User: How can a small protein grip a site where oily side chains sit among charges and polar backbone groups? The target is a Pseudomonas tail fiber assembly protein.

Target sequence: MTLYYSYSVPGFCDDRYMAVLPDDAVEITDELRTLLIRGQSDEGKIIVKGPDGLPVLADPPPPTPEELKTRNMITQANLLADASSKMAPVLVSLQLGDATDEETLTAKAWQAYYRALKDVDLTVSSPVWPDLPTV

Starting minibinder, 89 residues: SKKEIFNEIIKILSKPGEIEEEKVEEVGKKIKKTFDKEELIDFASNLITAVKYPGIPLERLREFFKRLGYPIDEKSFNYSNIVYVLEEQ

Predicted complex (target, then binder):
């Protein structure tokens, strides 16, 4: 059997299973295929075209600020929803005019946390999330 | 044979319409009985390549595995995850 890599798929294949190979398939050795598979799965590498036309491992590009923002917005939304859930009963008490001093302090703590959540820089790989209120 | 199983999956995925659960279960039993771990790696890599080229939608392959009981979502659908899920059965 003969082993191949195709850049256009992208993917590995061989003539045991595929009667018609991709037009850009290049022959690779067993050793190279194993190295490439392990580099992708174990090390998070990507496969690119090498100078001799054979595939080689490379580091993936860093995520863009937009990609990081998209990921972090999901986390932010969940934390904001939790903070809102914590404030909701106290807001009812405040509206009815029967909130205790302890309830008012709790609402202020969660509102400060809520505002801090909104100010977090979402465009970085490890955002600095504010600490949960202790109340 | 291994090639016969491969061609059977491609045939199932190439037919329009819903994938029949009975055929999926039959093929799943053949896979579990026929392949060891290293053979599954080779099989899965060829299968992913074969659906991408000449362009069977990857969604068809994901639906096939979902009906086998492997609910792999689209973001996690890759060669290593298929092998992992098949080995868990």
């Amino acid at each position: 059997m003969t082993l191949y890599y195709s850049y256009s798929v992208p993917g590995f294949c061989d003539d045991r299973y595929m009667a018609v190979l991709p037009d850009d398939a290049v022959e690779i050795t067993d050793e190279l295929r194993t190295l490439l598979i392990r580099g992708q799965s174990d090390e998070g590498k990507i496969i690119v075209k090498g100078p001799d036309g054979l595939p080689v491992l490379a580091d993936p590009p860093p995520p863009t600020p937009e990609e990081l923002k998209t990921r972090n917005m999901i986390t932010q939304a969940n934390l904001l929803a939790d903070a809102s859930s914590k404030m909701a009963p106290v807001l009812v008490s405040l509206q009815l005019g029967d909130a205790t001093d302890e309830e008012t302090l709790t609402a202020k703590a969660w509102q400060a946390y809520y505002r801090a959540l909104k100010d977090v820089d979402l465009t970085v790989s490890s955002p600095v999330w504010p600490d949960l209120p202790t109340v | 044979s291994k090639k016969e199983i491969f061609n059977e999956i491609i045939k199932i995925l190439s037919k329009p319409g819903e994938i029949e659960e009975e055929k999926v279960e039959e093929v799943g039993k053949k896979i579990k009985k026929t392949f060891d771990k290293e053979e599954l790696i080779d099989f899965a890599s060829n299968l992913i390549t074969a659906v991408k080229y000449p362009g069977i939608p990857l969604e068809r392959l994901r639906e096939f595995f979902k009906r086998l009981g492997y609910p792999i979502d689209e973001k996690s659908f890759n060669y290593s995850n298929i092998v992992y899920v098949l080995e868990e059965q």

Reply: It has to cover the oily groups while giving polar ones partners to replace the water they lose. Here the binder's third helix lies across the target's V9 to M18 stretch, made of loops and a short strand. Every structure here is modeled, and every binding outcome is a computed prediction rather than a measurement.

User: What does F6→R/K52→R do to the binder?

Reply: It brings a large predicted loss. F6, in the first helix, lay against the target's Y17, and K52, in the third, against its V9. The variant has no reliable placement. Trading an aromatic ring for a charge may spoil the Y17 contact, but either change could be responsible.

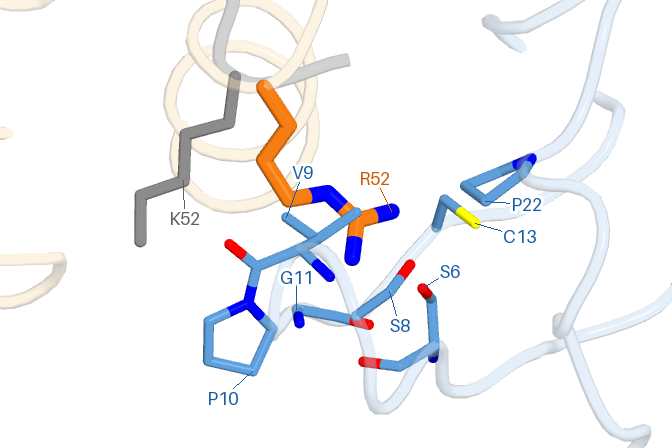
K52→R near the target's V9 and P10, overlaid on the earlier pose, with the old side chain gray, the new one orange and target residues blue. Each close-up shows one of several predicted models, with close polar atoms joined by dashes; the text goes by what most predictions agree on, which may be fewer bonds.

User: And E39→D/Y79→Q?

Reply: This is a predicted gain, and it becomes the working design. Third-helix position 39 has no lasting contact before or after. Loop residue 79 gives up its contact with the target's I37, while the binder's K2 now meets the target's Y17. These contacts don't clearly explain the gain.

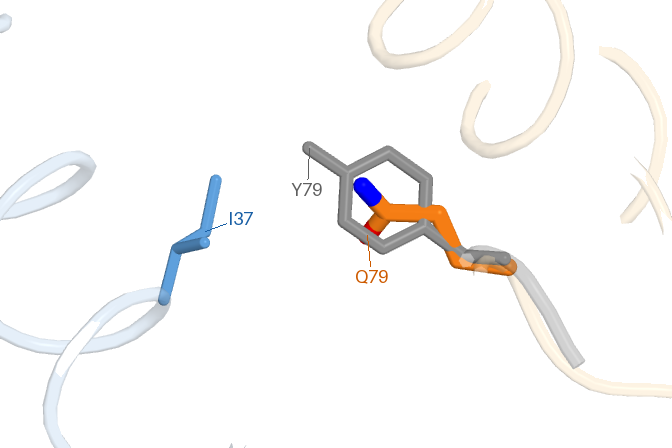
Y79→Q beside the target's I37.

User: What about N46→W/K52→R?

Reply: The predicted loss is large, with no dependable bound arrangement. N46, in the third helix, hydrogen-bonded to the target's D14, backbone included, and touched its C13 and Y17. K52 bonded to the target's V9 backbone. Tryptophan may be too bulky for that polar spot, though arginine could also interfere.

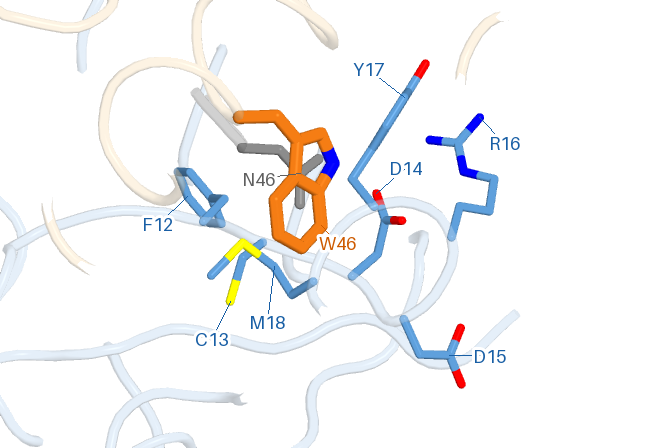
N46→W near the target's C13, D14 and Y17, overlaid on the earlier pose.

User: How does F6→M/T49→M fare?

Reply: It gives a large predicted loss and an uncertain placement. T49, in the third helix, nestled among the target's V9, C13, M18 and P22 and hydrogen-bonded to its F12 backbone. Methionine has no hydroxyl for such a bond, and at position 6 it removes the ring beside the target's Y17.

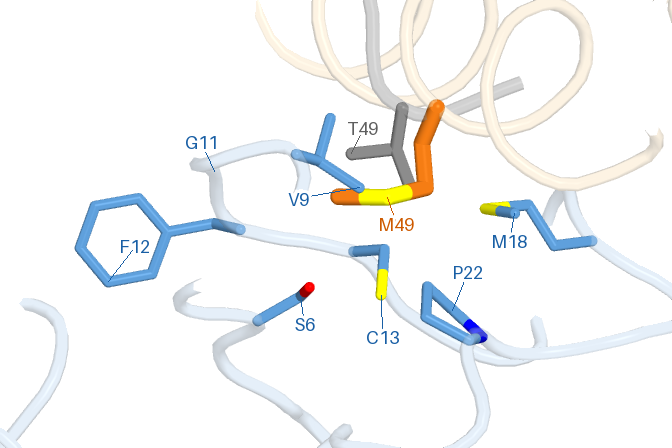
T49→M among the target's V9, F12, C13 and M18.

User: What happens with K2→D/K3→R/E18→K?

Reply: A large loss is predicted. In the first helix, K2 rested on the target's Y17 and K3 grazed its R16 and Y17, while loop residue E18 made no regular contact. Two charges reverse at once, and without a trustworthy model of the complex, the cause is unclear.

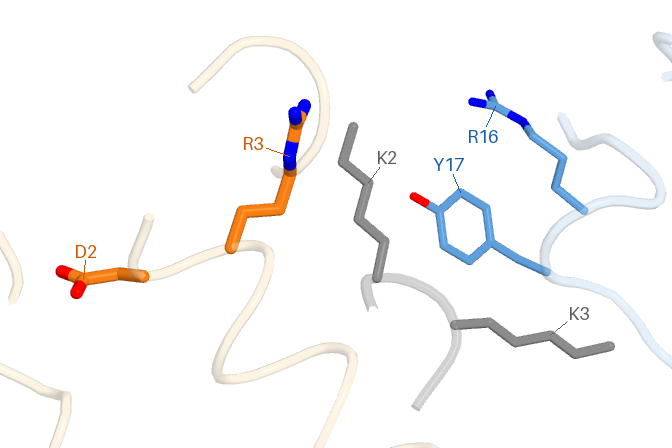
K2→D and K3→R near the target's R16 and Y17, overlaid on the earlier pose.

User: And D42→E/T49→Q/Y53→K?

Reply: That is a large predicted loss, with no settled position on the target. The binder's third-helix D42 formed salt bridges with the target's R16 and R33, and loop residue Y53 lay along its L21 to D23. Longer side chains at 42 and 49 may misplace the salt bridges and the bond to the target's F12.

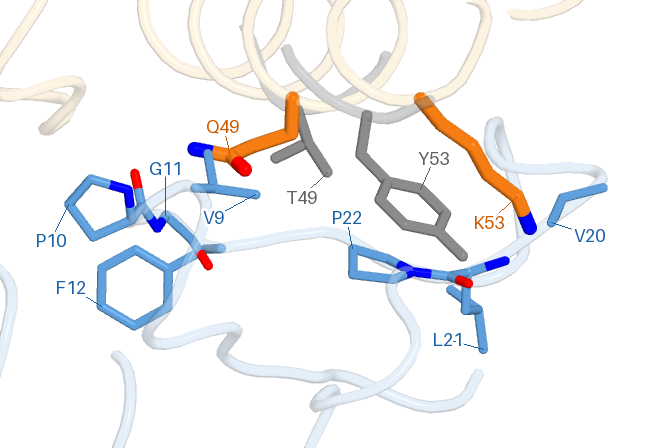
T49→Q and Y53→K near the target's V9, F12 and P22, overlaid on the earlier pose.

User: What does N46→S/K52→N give?

Reply: It gives a large predicted loss. Both side chains stay polar but shorten, and the binder's placement becomes doubtful. Asparagine may not reach the target's V9 as K52 did, or serine may not replace the bonds from N46 to the target's D14.

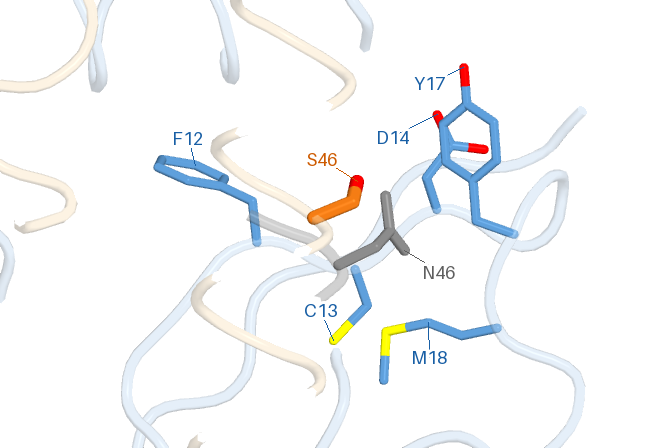
N46→S near the target's C13, D14 and Y17.

User: How about N46→F/Y53→F?

Reply: The result is a predicted loss, without a convincing bound model. Phenylalanine's side chain cannot form ordinary hydrogen bonds, so the polar links from N46 to the target's D14 and from Y53 to its D23 are both at risk.

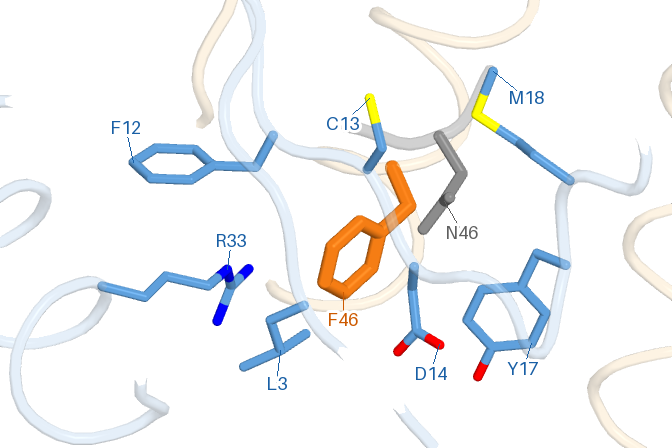
N46→F near the target's F12, D14 and Y17.

User: And F43→K/I48→V?

Reply: This carries a large predicted loss and leaves the placement unresolved. In the third helix, F43 pressed against the target's Y17, while I48 only brushed its V9. A charge replacing that ring seems the likelier cause, though trimming I48 could also matter.

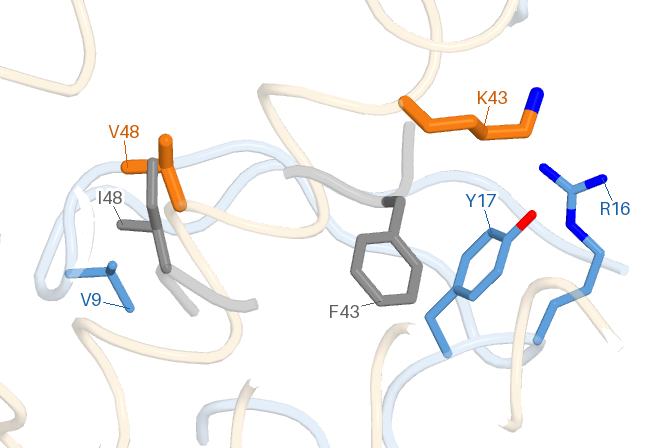
F43→K and I48→V near the target's Y17, R16 and V9.

User: What comes of K3→R/N46→S/Y53→E?

Reply: A predicted gain, so all three enter the working design. Where lysine only grazed the target, R3 hydrogen-bonds to the backbone of its D15 and R16 and lies against its Y17 and A19. S46 keeps the bond to the target's D14 backbone and touches its M18. E53 gives up the tyrosine's bonds to the target's D23.

The binder's F6 also reaches the target's M18, and its F35 meets Y17, although T49 and A50 shed some contact. Arginine's several hydrogen-bond donors plausibly help, but no change is isolated. K3→R and N46→S both appeared in losing designs, so their companions evidently matter.

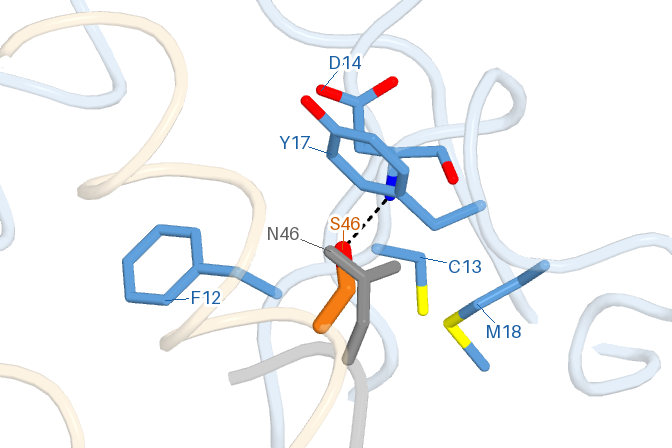
N46→S beside the target's D14 and M18.

User: What about K2→D/E63→D?

Reply: The pair yields a predicted gain and is carried forward. K2 had come close to the target's R16, positive against positive. D2 removes that likely repulsion and still touches the target's Y17. Position 63, in the fourth helix, stays out of contact. With K2→D and K3→R now both accepted, the earlier loss may reflect E18→K or the different background.

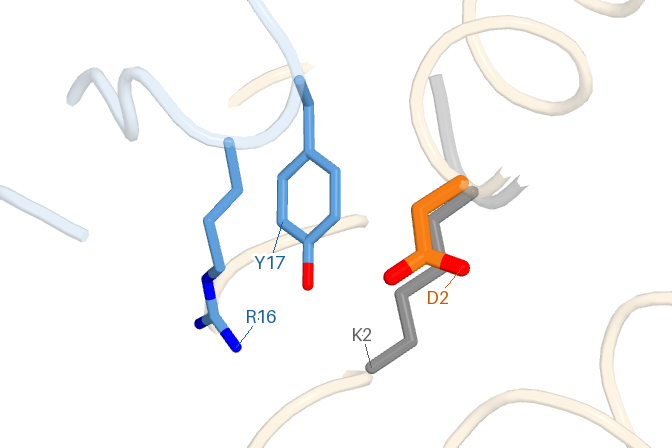
K2→D beside the target's R16 and Y17.

User: And F77→N/E88→K?

Reply: Here the prediction is a gain, and both join the working design. In the fifth helix, E88 had no stable partner, whereas K88 forms a salt bridge with the target's D42. That pairing is a plausible reason, though loop position 77, which engages the target in neither form, could contribute indirectly.

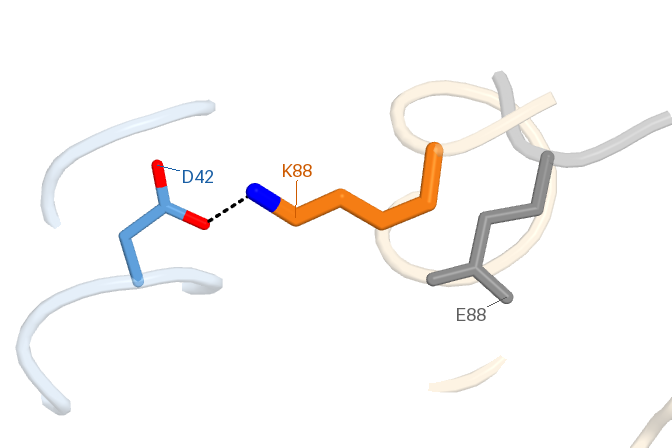
E88→K beside the target's D42, with the old binder overlaid on the new pose.

User: How does E38→K/S46→F do?

Reply: It suffers a large predicted loss, with no credible placement. S46 bonded to the target's D14 backbone, and a ring may crowd that spot. Third-helix E38 skimmed the target's R33, so lysine there could add repulsion.

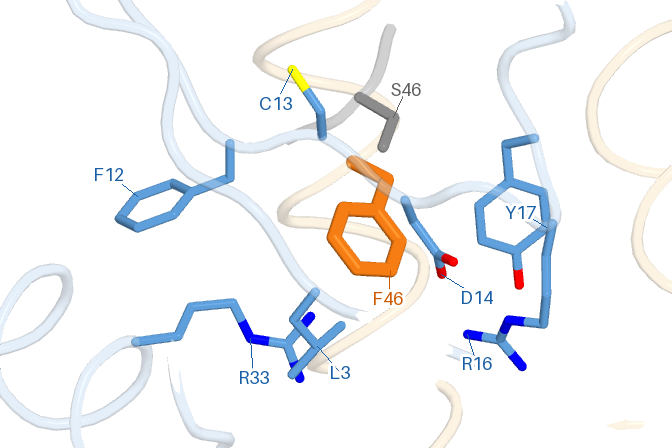
S46→F near the target's F12, D14 and Y17.

User: What about F6→M/D42→M/T49→G?

Reply: A large predicted loss follows, and the bound arrangement is uncertain. The binder loses its ring against the target's Y17 and M18, its acid between R16 and R33, and its hydroxyl near F12. Removing that acid might ease repulsion from the target's D14, but any benefit is outweighed.

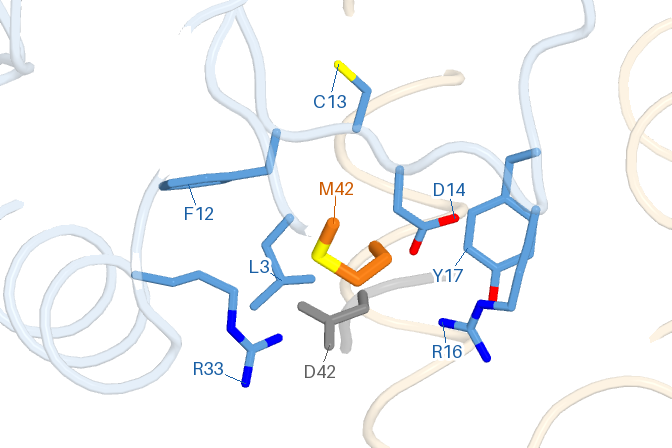
D42→M near the target's D14, R16 and R33.

User: And F43→L/E87→L?

Reply: This is a predicted loss. L43 still touches the target's Y17. Fifth-helix L87 rests against the target's I37 and R38, but the salt bridge from E87 to R38 is gone. The binder's D2 and D39 pick up contacts with the target's R16 and Y17, respectively, which apparently don't repay the missing charge pair, the missing ring, or both.

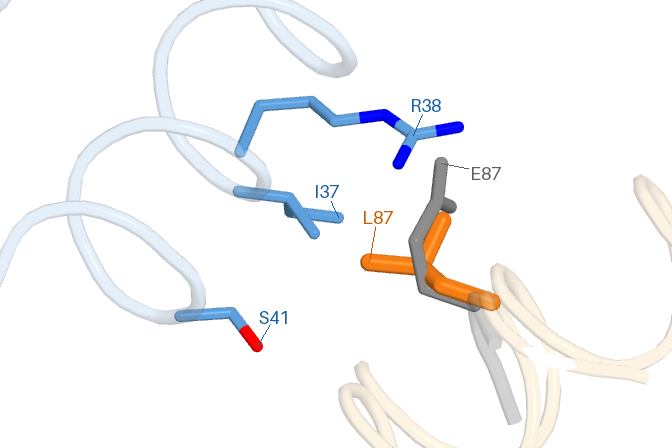
E87→L beside the target's I37, R38 and S41.

User: What does R3→H/D42→E/Y84→F do?

Reply: It produces a large predicted loss and no firm placement. Histidine probably cannot span the target's D15 and R16 backbone as R3 did. Glutamate lengthens the acid facing the target's arginines, and fifth-helix Y84 loses its hydroxyl beside the target's S41. Any of these could contribute.

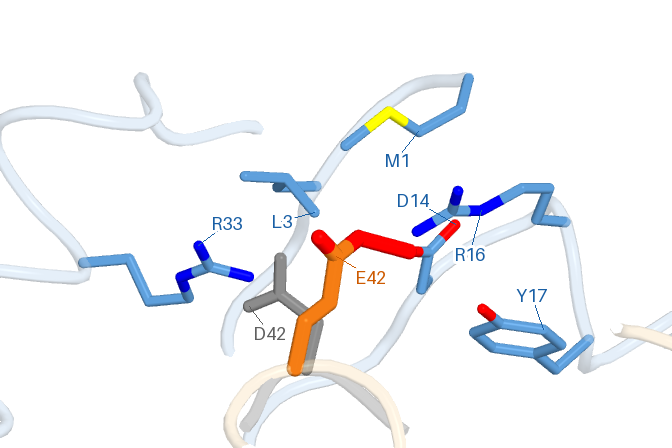
D42→E near the target's D14, R16 and R33.

User: And E38→Y/D42→E?

Reply: The predicted loss is large, and the complex is poorly defined. Tyrosine replaces an acid at the edge of the target's R33. Every design with glutamate at binder position 42 has lost, suggesting that the bridges to the target's R16 and R33 depend on length as well as charge, although that change never comes alone.

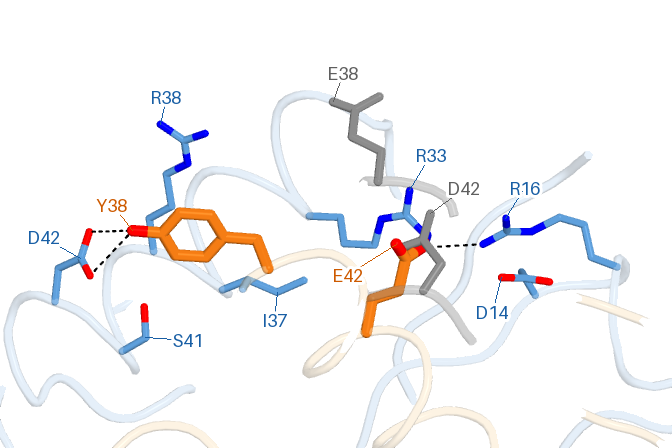
E38→Y and D42→E near the target's R16 and R33.

User: How about D2→K/R3→K/S46→Y?

Reply: These make for a large predicted loss, with no reliable fit. The lysines return, which could restore repulsion from the target's R16 and forfeit the backbone bonds of R3. Tyrosine replaces the small serine beside the target's D14, where each aromatic substitution has accompanied a loss.

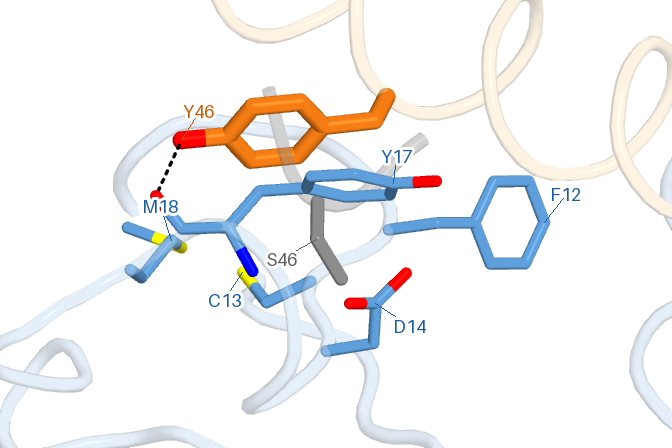
S46→Y near the target's D14, Y17 and M18.

User: And F6→Y/F35→Y?

Reply: This comes out as a large predicted loss, with the placement in doubt. F6 and loop residue F35 both lay against the target's Y17, with F6 also touching its M18. Each gains only a hydroxyl, which may crowd the cluster or be buried without a partner.

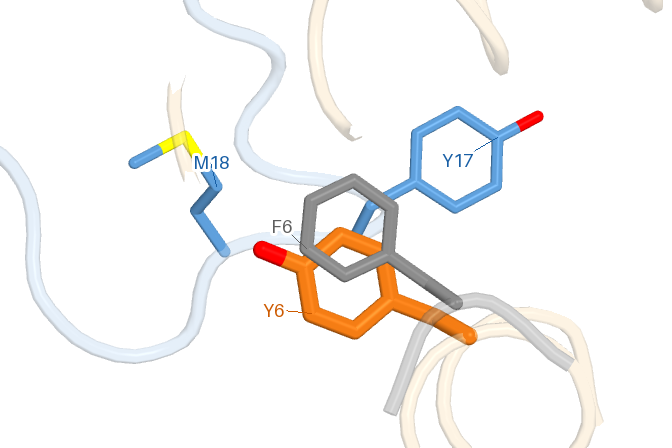
F6→Y beside the target's Y17 and M18.

User: Which design is best overall, and what does this target want?

Reply: The best is the working design reached with F77→N/E88→K, a large predicted gain over the start, with a confidently modeled interface. It carries K2→D/K3→R/E39→D/N46→S/Y53→E/E63→D/F77→N/Y79→Q/E88→K.

Final sequence: SDREIFNEIIKILSKPGEIEEEKVEEVGKKIKKTFDKEDLIDFASSLITAVKEPGIPLERLRDFFKRLGYPIDEKSNNQSNIVYVLEKQ

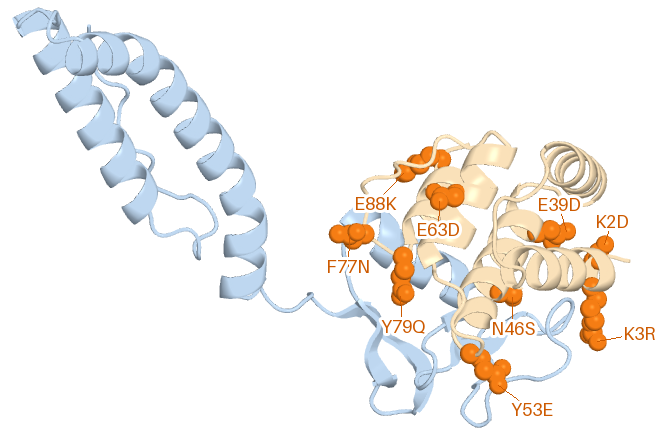
The whole final complex, with the target pale blue, the binder pale orange and side chains that differ from the start as orange spheres.

The predictions favor phenylalanines at binder positions 6, 35 and 43 around the target's Y17. They also favor side chains suited to bonding with its backbone: arginine at 3 for D15 and R16, small polar serine at 46 for D14, threonine at 49 for F12, and lysine at 52 for P10.

Around these, they favor complementary charges. The binder's D39 pairs with the target's R16, its D42 with R16 and R33, its E87 with R38, and its K88 with the target's own D42. An acid at binder position 2 avoids a like charge beside the target's R16.

Because changes always came in groups, these preferences are inferences. The predictions argue against bulky rings at 46, a longer or uncharged side chain at 42, replacing T49 or K52, and adding charges or hydroxyls to the rings that surround the target's Y17.